# Designing an antibody against Myotis CEACAM21

A surface crowded with long, charged side chains poses a chemical problem: a binder that covers them must replace the water they lose. This site on carcinoembryonic antigen-related cell adhesion molecule 21 (CEACAM21) from Myotis mixes arginines, lysines and a glutamate with hydrophobic residues, mostly on loops and strands. All structures and binding outcomes here are computed predictions, and none comes from an assay.

Target sequence: MEFPAAPARRGLVPWLGLLLAGPASVPTLLASNTTVTENEDAVVMTCYTDEIFITWLFNATSLQLKERMKLSRNRRTLTINPVRREDAGNYQCKVSNPVSSTESAPVELYVKY

Starting antibody Fv: VH: DVQLQESGPGLVKPSQSLSLTCSVTGYSITSLFEWNWIRQFPGNKLEWMGYIDDKGNTAYNPSLKNRVSITRDTSKNQFFLKLNSVTAEDTARYYCTRFRNGLNYWGQGTLVTVSA VL: DIVMTQSQKFMSTSVGDRVSITCKASQNVYINLAWYQQKPGQSPKLLIYSLNNRNTGVPDRFTGSGSGTDFTLTINNMKSEDLADYFCQQDLSDPLTFGAGTKLELK

The predicted pose of the binder on its target:
């Protein structure tokens, strides 16, 4: 998106190619509950962002989706059902655009068992 | 153990409505995931028609020009396709599917022929 | 709509070969790419989801790769049971869209 050379540049797609990207805004990650019980509860985490390029981190590394996890198609919603003790830890969403990326504050999930 | 099964009339006359049922066993349609209708035309082209999700929200393919509606009966664990004003171009094999990470369960598909 | 293009409608192969089936998206779909196998008279079956994850029960001779707009399904050590149609599909945005398919045939 460029791209940034000049404001209002008409580029790759009539609407989208005209905008210069600024730095990505810090996303907000919220969980439906941060203290949950193993094998009994689910958790839903939502990444609030205007960016469309979203990845998820677990303990600062790329989240590996397990059979109990659903990531929505727009990648903004992670559902874990049911939670397991190994799911405990720090979750973040990371968002990016052509010029930058940024991460949410971590949300720590506590799993009672 | 999750199974999906399509049912409904195999022959529909032009200008009428096509109605299909997907019966789901082994998983509740209100628990998680999106419950989709996909059709496959002669020549193998696949087209996504729409879904109803675990909360009852729907989304539809704009190419169907508002002819499509998807509903459900949660007490029977079934969801339904209705396609209005059909023409011969709607002749296809219709599948119901579950989306999780990819369309991971499919019914057998049911052939619907639109003919006078 | 994101257009998924499989430029090879047919591919001839032999048992034991390594086969690469390609798919191109009209825009970046990141890792939102799946592959399906369909044998005559059967429903499509999910092989690969989220770019490179094998679905349950899929042999490890099937691998997915690529990035952005260019994707490949590779079958190592092709077996006769792998003769089928193969479809790529993006799930980044509605409507979900599929490639036209690649039919794998014996030489």

The prefixes H: and L: mark the binder's heavy and light chains, and unprefixed residues belong to the target. Numbering is sequential along each chain. Each candidate is made from, and compared with, the best design so far.

## 1. L:Asp94 to Ser

The mutation removes a negative charge from CDR-L3. The starting design has no reliable pose, so the aspartate's partners are unknown. Predicted binding is weaker, and the aspartate stays. The candidate cannot be placed reliably either, leaving no contacts to explain the result.

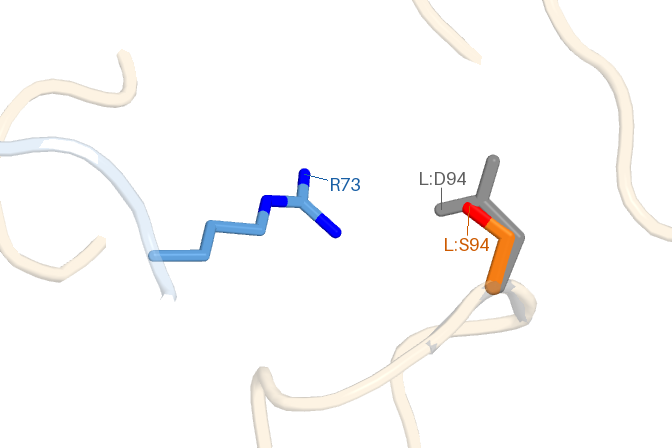
L:Asp94 (gray) to Ser (orange) beside target Arg73 (blue), with the old binder laid onto the new pose. Here and below, any dashes link polar atoms that lie close in one sampled model; some don't hold up in repeat predictions, and the text doesn't count them.

## 2. H:Asn101 to Gln

This CDR-H3 amide, whose contacts are also unknown, grows by one methylene. Predicted binding is much stronger, and the candidate becomes the best design so far. A defined pose emerges, with H:Gln101 brushing Leu65, Leu71 and Arg75. The extra reach may help seat the loop, though such light contacts hardly explain so large a gain.

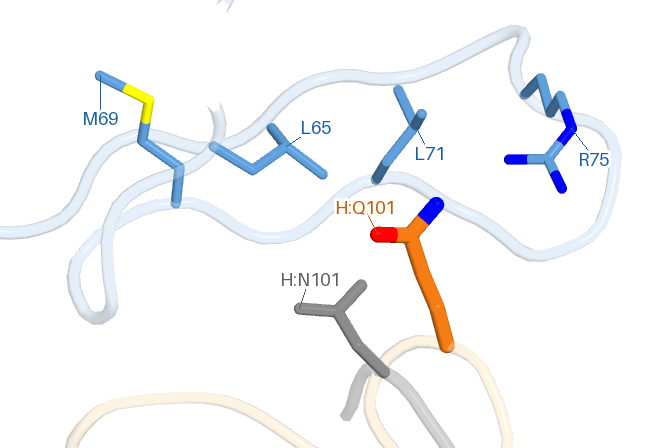
H:Asn101 to Gln, with target Leu65, Met69, Leu71 and Arg75.

## 3. L:Ser50 to Tyr

In CDR-L2, a serine that grazes Arg75 becomes a large aromatic residue. The mutation is expected to hurt and is dropped. The tyrosine packs against Arg75, while H:Arg100 shifts its packing from Glu67 to Leu65. The added bulk may disturb the heavy chain's fit.

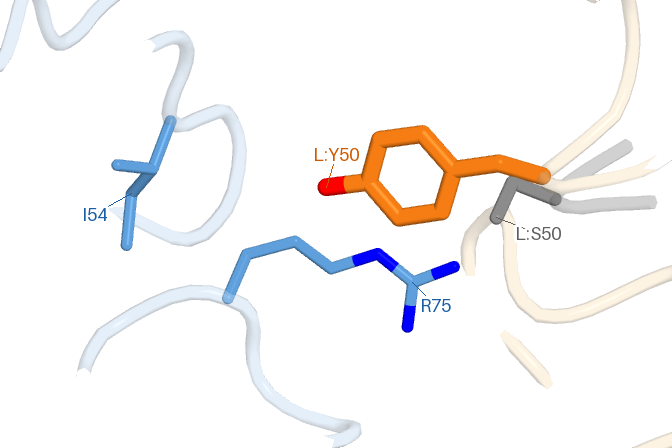
L:Ser50 to Tyr, with target Ile54 and Arg75.

## 4. H:Phe33 to Leu

The phenylalanine in CDR-H1 rests against Lys70. With leucine, predicted binding is much weaker, so the ring stays. The candidate has no dependable pose. A flat ring probably supports the lysine's hydrocarbon stem in a way that a smaller, branched side chain cannot.

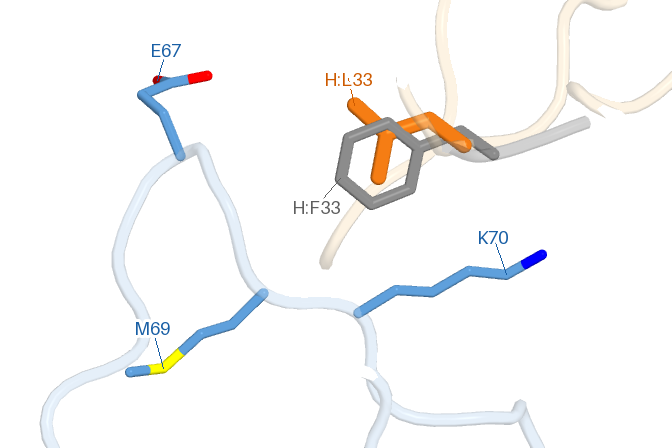
H:Phe33 to Leu, with target Glu67, Met69 and Lys70.

## 5. H:Arg100 to Tyr

This CDR-H3 arginine hydrogen-bonds to the backbone of Leu65 and Lys66, and meets Glu67 through packing and a salt bridge. Tyrosine is expected to hurt greatly and is not kept. The binder no longer settles into a clear pose, perhaps because a rigid ring cannot fit where a flexible chain does.

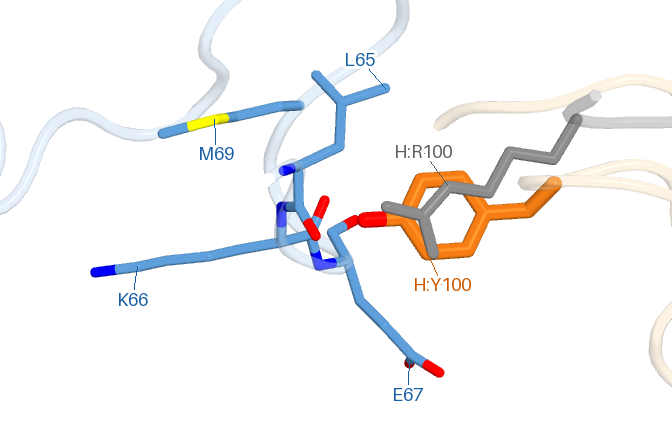
H:Arg100 to Tyr, with target Leu65, Lys66, Glu67 and Met69.

## 6. H:Arg100 to Ser

The same arginine, bonded to Leu65, Lys66 and Glu67, now gives way to a small polar residue. Predicted binding is stronger, and the mutation is carried forward. H:Ser100 makes only a glancing contact with Leu71. The arginine's bonds are thus dispensable, and a small residue may give the loop room to settle.

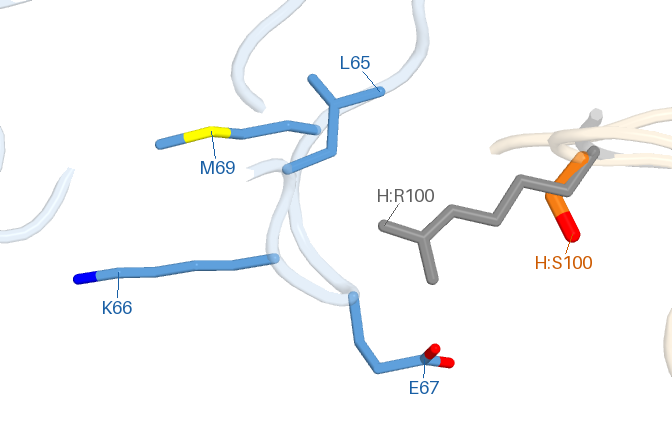
H:Arg100 to Ser, with target Leu65, Lys66, Glu67 and Met69.

## 7. L:Asn32 to Ser

The asparagine in CDR-L1 hydrogen-bonds to the backbone of Arg73. Serine weakens predicted binding and is set aside. It skims Arg75 and lacks the backbone bond, probably because its hydroxyl cannot reach as far as the amide.

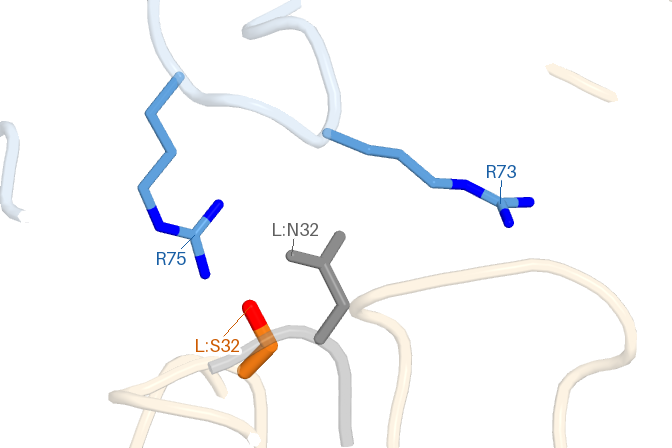
L:Asn32 to Ser, with target Arg73 and Arg75.

## 8. H:Phe99 to Tyr and L:Ser93 to Arg

H:Phe99 in CDR-H3 packs against Arg73, which L:Ser93 in CDR-L3 touches lightly. Predicted binding is about the same, and neither mutation is kept. Each new residue repeats its predecessor's contact, suggesting that the added hydroxyl and charge find no useful partner.

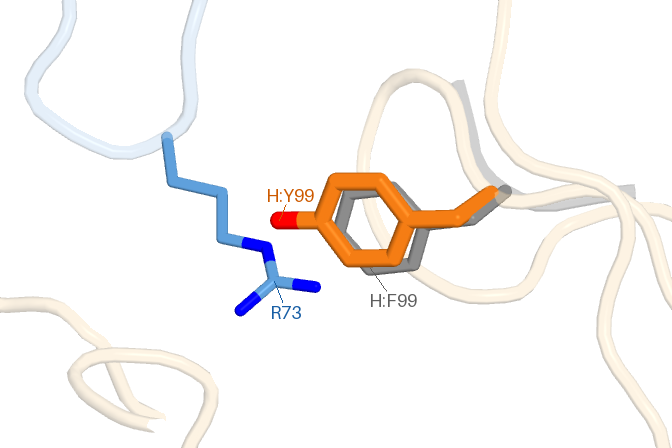
H:Phe99 to Tyr, with target Arg73.

## 9. H:Ser31 to Thr and H:Phe99 to Leu

H:Ser31 in CDR-H1 hydrogen-bonds through its backbone to Asn81, and H:Phe99 lies against Arg73. The pair is expected to help, giving a new best design so far.

H:Thr31 keeps the bond and adds packing against Asn81, while H:Leu99 has no lasting target contact. Elsewhere, H:Glu34 gains a salt bridge with Lys70, and H:Leu103 packs against Lys66 and Glu67. The added methyl, the removed ring or both may let the heavy chain sit closer.

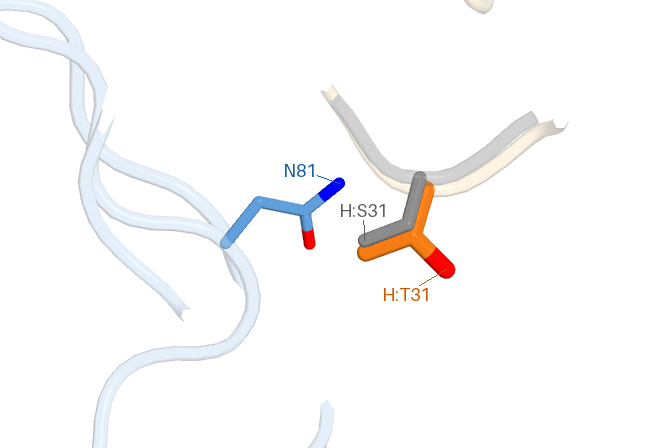
H:Ser31 to Thr, with target Asn81.

## 10. H:Leu32 to Asn and L:Asp91 to Glu

H:Leu32 in CDR-H1 nestles among Arg68, Met69, Lys70 and Thr79, while L:Asp91 in CDR-L3 grazes Arg73. Predicted binding is much weaker, and both mutations are dropped.

H:Asn32 trades the packing for hydrogen bonds to the backbone of Arg68 and Asn81. L:Glu91 brushes Arg73 and Arg75, and L:Asn32 loses its bond to Arg73. Lost hydrophobic packing is a plausible cause, but the two mutations' effects cannot be separated.

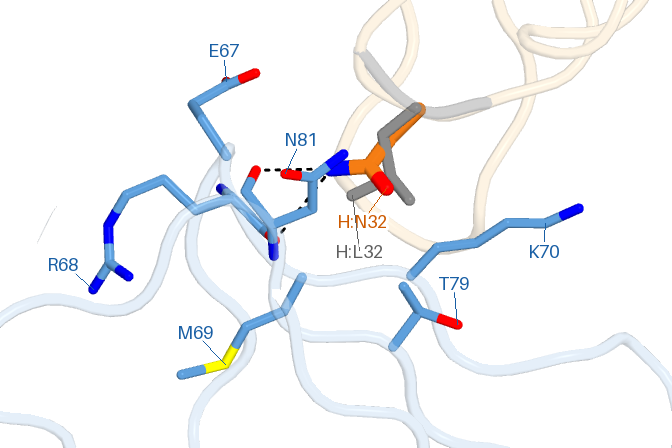
H:Leu32 to Asn, with target Glu67 through Lys70, Thr79 and Asn81.

## 11. H:Phe33 to Tyr and H:Lys55 to Asp

H:Phe33 now packs against Glu67, Met69 and Lys70, whereas H:Lys55 in CDR-H2 has no regular target partner. Together the mutations are expected to hurt, and neither stays.

H:Tyr33 hydrogen-bonds to the backbone of Arg68 and Met69 and still packs against Met69 and Lys70. H:Asp55 remains unengaged. Glu67 loses contacts with the ring, H:Tyr27 and H:Leu103, the last of which picks up Leu65. Accommodating the hydroxyl may loosen the hold on Glu67, though the charge reversal could also contribute.

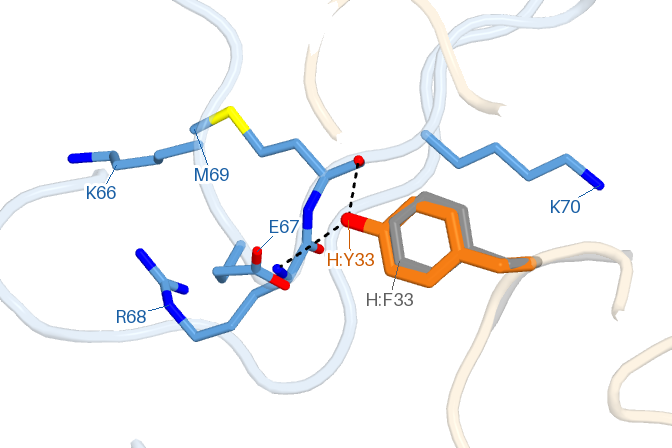
H:Phe33 to Tyr, with target Lys66 through Lys70.

## 12. L:Asn32 to Leu and L:Leu96 to Val

L:Asn32 bonds to the backbone of Arg73, a residue that L:Leu96 in CDR-L3 only just reaches. Predicted binding falls sharply, and the candidate is discarded.

L:Leu32 packs against Arg75, L:Ile31 loses that contact, and L:Val96 has no steady partner. The pose shifts, adding a salt bridge from H:Asp54 to Lys70 and packing between H:Leu103 and Leu65. Leucine's side chain cannot hydrogen-bond, which may unseat the light chain, although the valine may share responsibility.

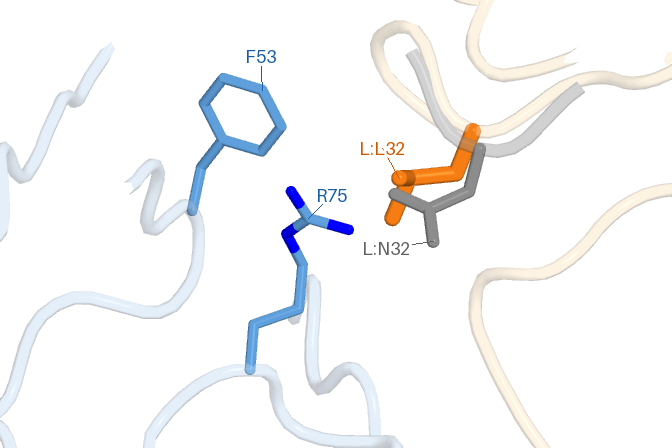
L:Asn32 to Leu, with target Phe53 and Arg75 and the old binder laid onto the new pose.

## 13. H:Leu32 to Trp and L:Leu96 to Gln

The first leucine packs among Arg68, Met69, Lys70 and Thr79, and the second skims Arg73. Replacing both is expected to hurt badly, so they remain. No trustworthy pose results. Tryptophan may be too large for the space, but the glutamine is not tested alone.

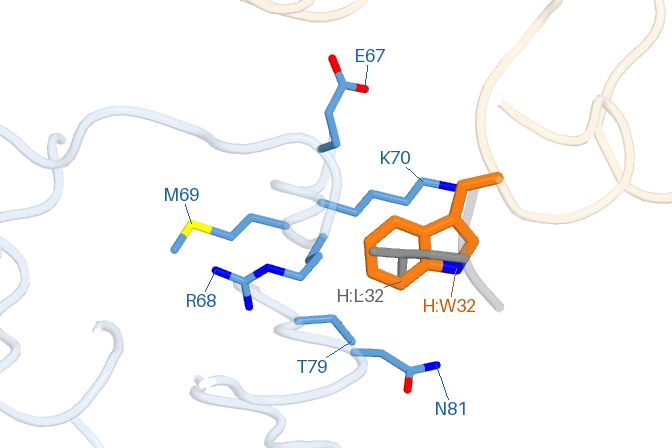
H:Leu32 to Trp, with target Glu67 through Lys70, Thr79 and Asn81.

## 14. L:Leu96 to Lys

The leucine at the edge of Arg73 becomes a positively charged residue. Predicted binding is essentially unchanged, and leucine is retained. L:Lys96 sits near the like charge of Arg73 at no evident cost, perhaps because both flexible side chains stay hydrated.

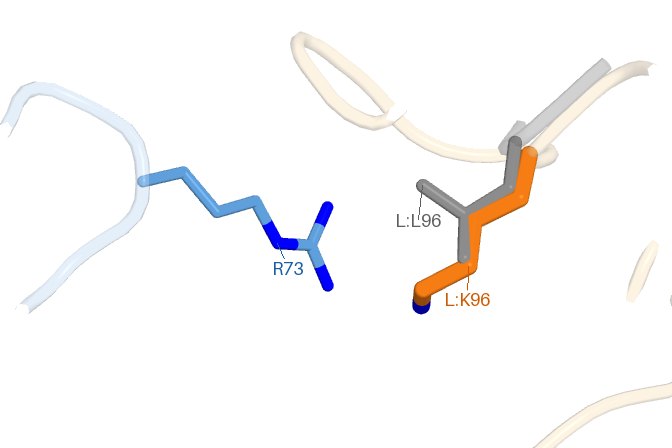
L:Leu96 to Lys, with target Arg73.

## 15. L:Asn32 to Tyr

An aromatic ring replaces the amide that bonds to the backbone of Arg73. This candidate has weaker predicted binding and goes no further. The tyrosine packs against Arg75, and L:Asp91 gains a salt bridge and a backbone hydrogen bond with that arginine. These gains apparently do not repay the losses: the original backbone bond, the salt bridge from H:Glu34 to Arg73, and the packing of L:Ile31 against Arg75.

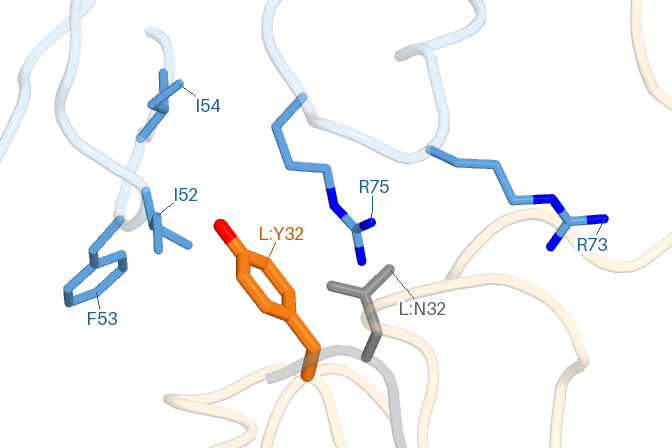
L:Asn32 to Tyr, with target Ile52, Phe53, Ile54, Arg73 and Arg75.

## 16. H:Leu32 to Phe and L:Ser93 to Gly

H:Leu32 lies against Arg68, Met69, Lys70 and Thr79, while L:Ser93 brushes Arg73. Predicted binding is far weaker, and the pair is dropped.

H:Phe32 keeps the leucine's partners and adds Asn81, and L:Gly93 still grazes Arg73. However, H:Thr31 loses its hold on Asn81, and H:Phe33 comes off Glu67. The larger ring seems to crowd its neighbours, though glycine's flexibility may also matter.

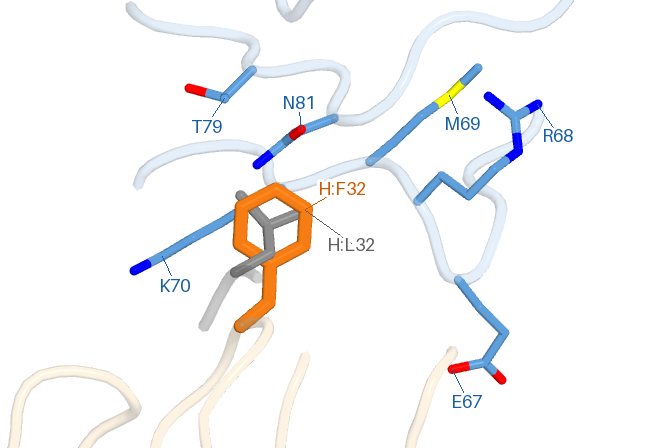
H:Leu32 to Phe, with target Glu67 through Lys70, Thr79 and Asn81.

## 17. L:Ile31 to Val

This CDR-L1 isoleucine, which leans on Arg75, is shortened by one carbon. The mutation is expected to make little difference and is not adopted. Valine packs against Met1 and Phe53 instead, apparently an even exchange of nonpolar contacts.

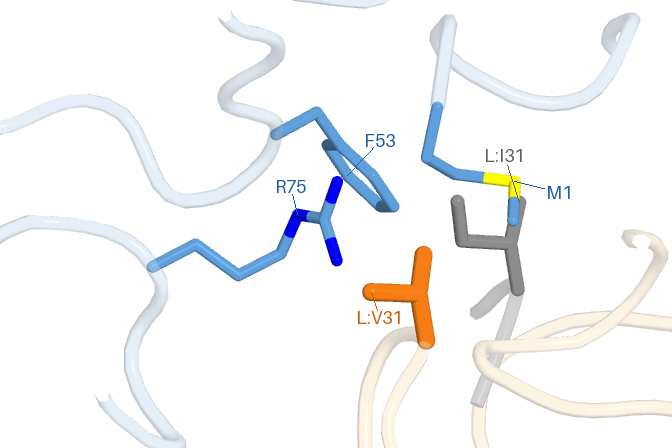
L:Ile31 to Val, with target Met1, Phe53 and Arg75.

## 18. H:Tyr27 to Arg

The tyrosine in CDR-H1 packs against Glu67 and hydrogen-bonds to its backbone. Arginine is expected to hurt, so tyrosine stays. H:Arg27 keeps the packing and exchanges the hydrogen bond for a salt bridge. Meanwhile, H:Thr31 loses Asn81 and H:Phe33 loses Met69, suggesting that the charge pair comes at the expense of the loop's fit.

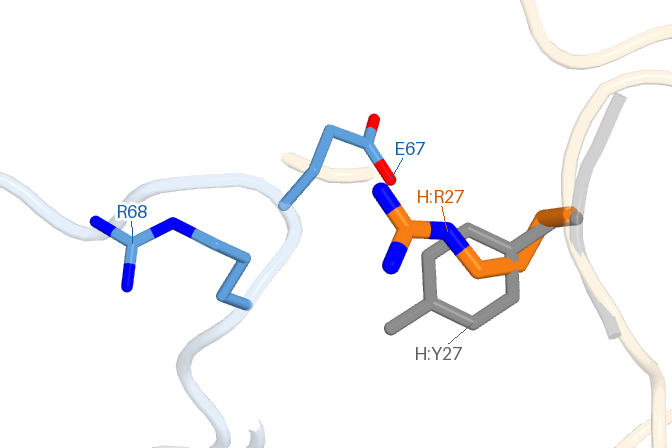
H:Tyr27 to Arg, with target Glu67 and Arg68.

## The final design

Candidate 9 is the best overall, with much stronger predicted binding than the start and a confidently modelled interface. It carries H:Ser31 to Thr, H:Phe99 to Leu, H:Arg100 to Ser and H:Asn101 to Gln.

Final sequence: VH: DVQLQESGPGLVKPSQSLSLTCSVTGYSITTLFEWNWIRQFPGNKLEWMGYIDDKGNTAYNPSLKNRVSITRDTSKNQFFLKLNSVTAEDTARYYCTRLSQGLNYWGQGTLVTVSA VL: DIVMTQSQKFMSTSVGDRVSITCKASQNVYINLAWYQQKPGQSPKLLIYSLNNRNTGVPDRFTGSGSGTDFTLTINNMKSEDLADYFCQQDLSDPLTFGAGTKLELK

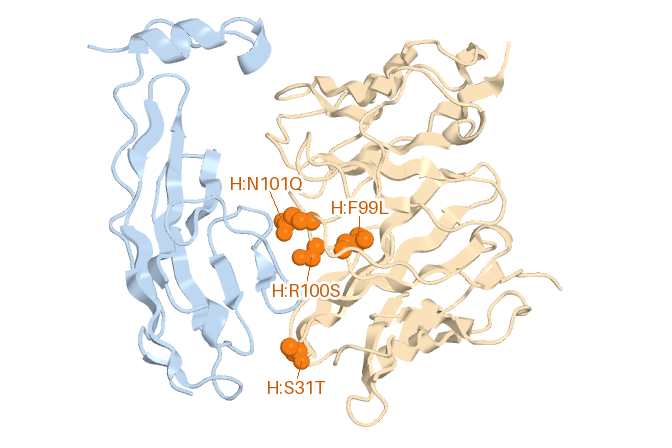
The final complex, with the target pale blue, the binder pale orange and the side chains that differ from the start as orange spheres.

## What this target wants from a binder

The predictions favor a closely fitted CDR-H1 along Glu67 to Lys70. H:Tyr27 holds Glu67, H:Thr31 meets Asn81, H:Leu32 supplies a medium-sized hydrophobic side chain, and H:Phe33 an unsubstituted ring. In CDR-H3, they favor the small H:Ser100 and the longer amide of H:Gln101, which finally packs against Leu65, with H:Leu103 against Lys66 and Glu67.

The modelled interface also pairs the target's charges. H:Glu34 bridges Lys70 and Arg73, L:Asp94 meets Arg73, and H:Arg98 pairs with Glu67, to which H:Tyr105 also hydrogen-bonds. In CDR-L1, the amide of L:Asn32 is preferred for reaching the backbone of Arg73, while L:Tyr30 covers Ile52 and Phe53. L:Ile31 and L:Leu96 tolerate some change.

The predictions disfavor tyrosine in place of H:Ser100 or L:Ser50 and every tested replacement of L:Asn32. Polar or larger substitutes for H:Leu32 also fare poorly, though each appears only alongside another mutation. A new salt bridge or hydrogen bond is not expected to help when it costs neighbouring residues their established contacts.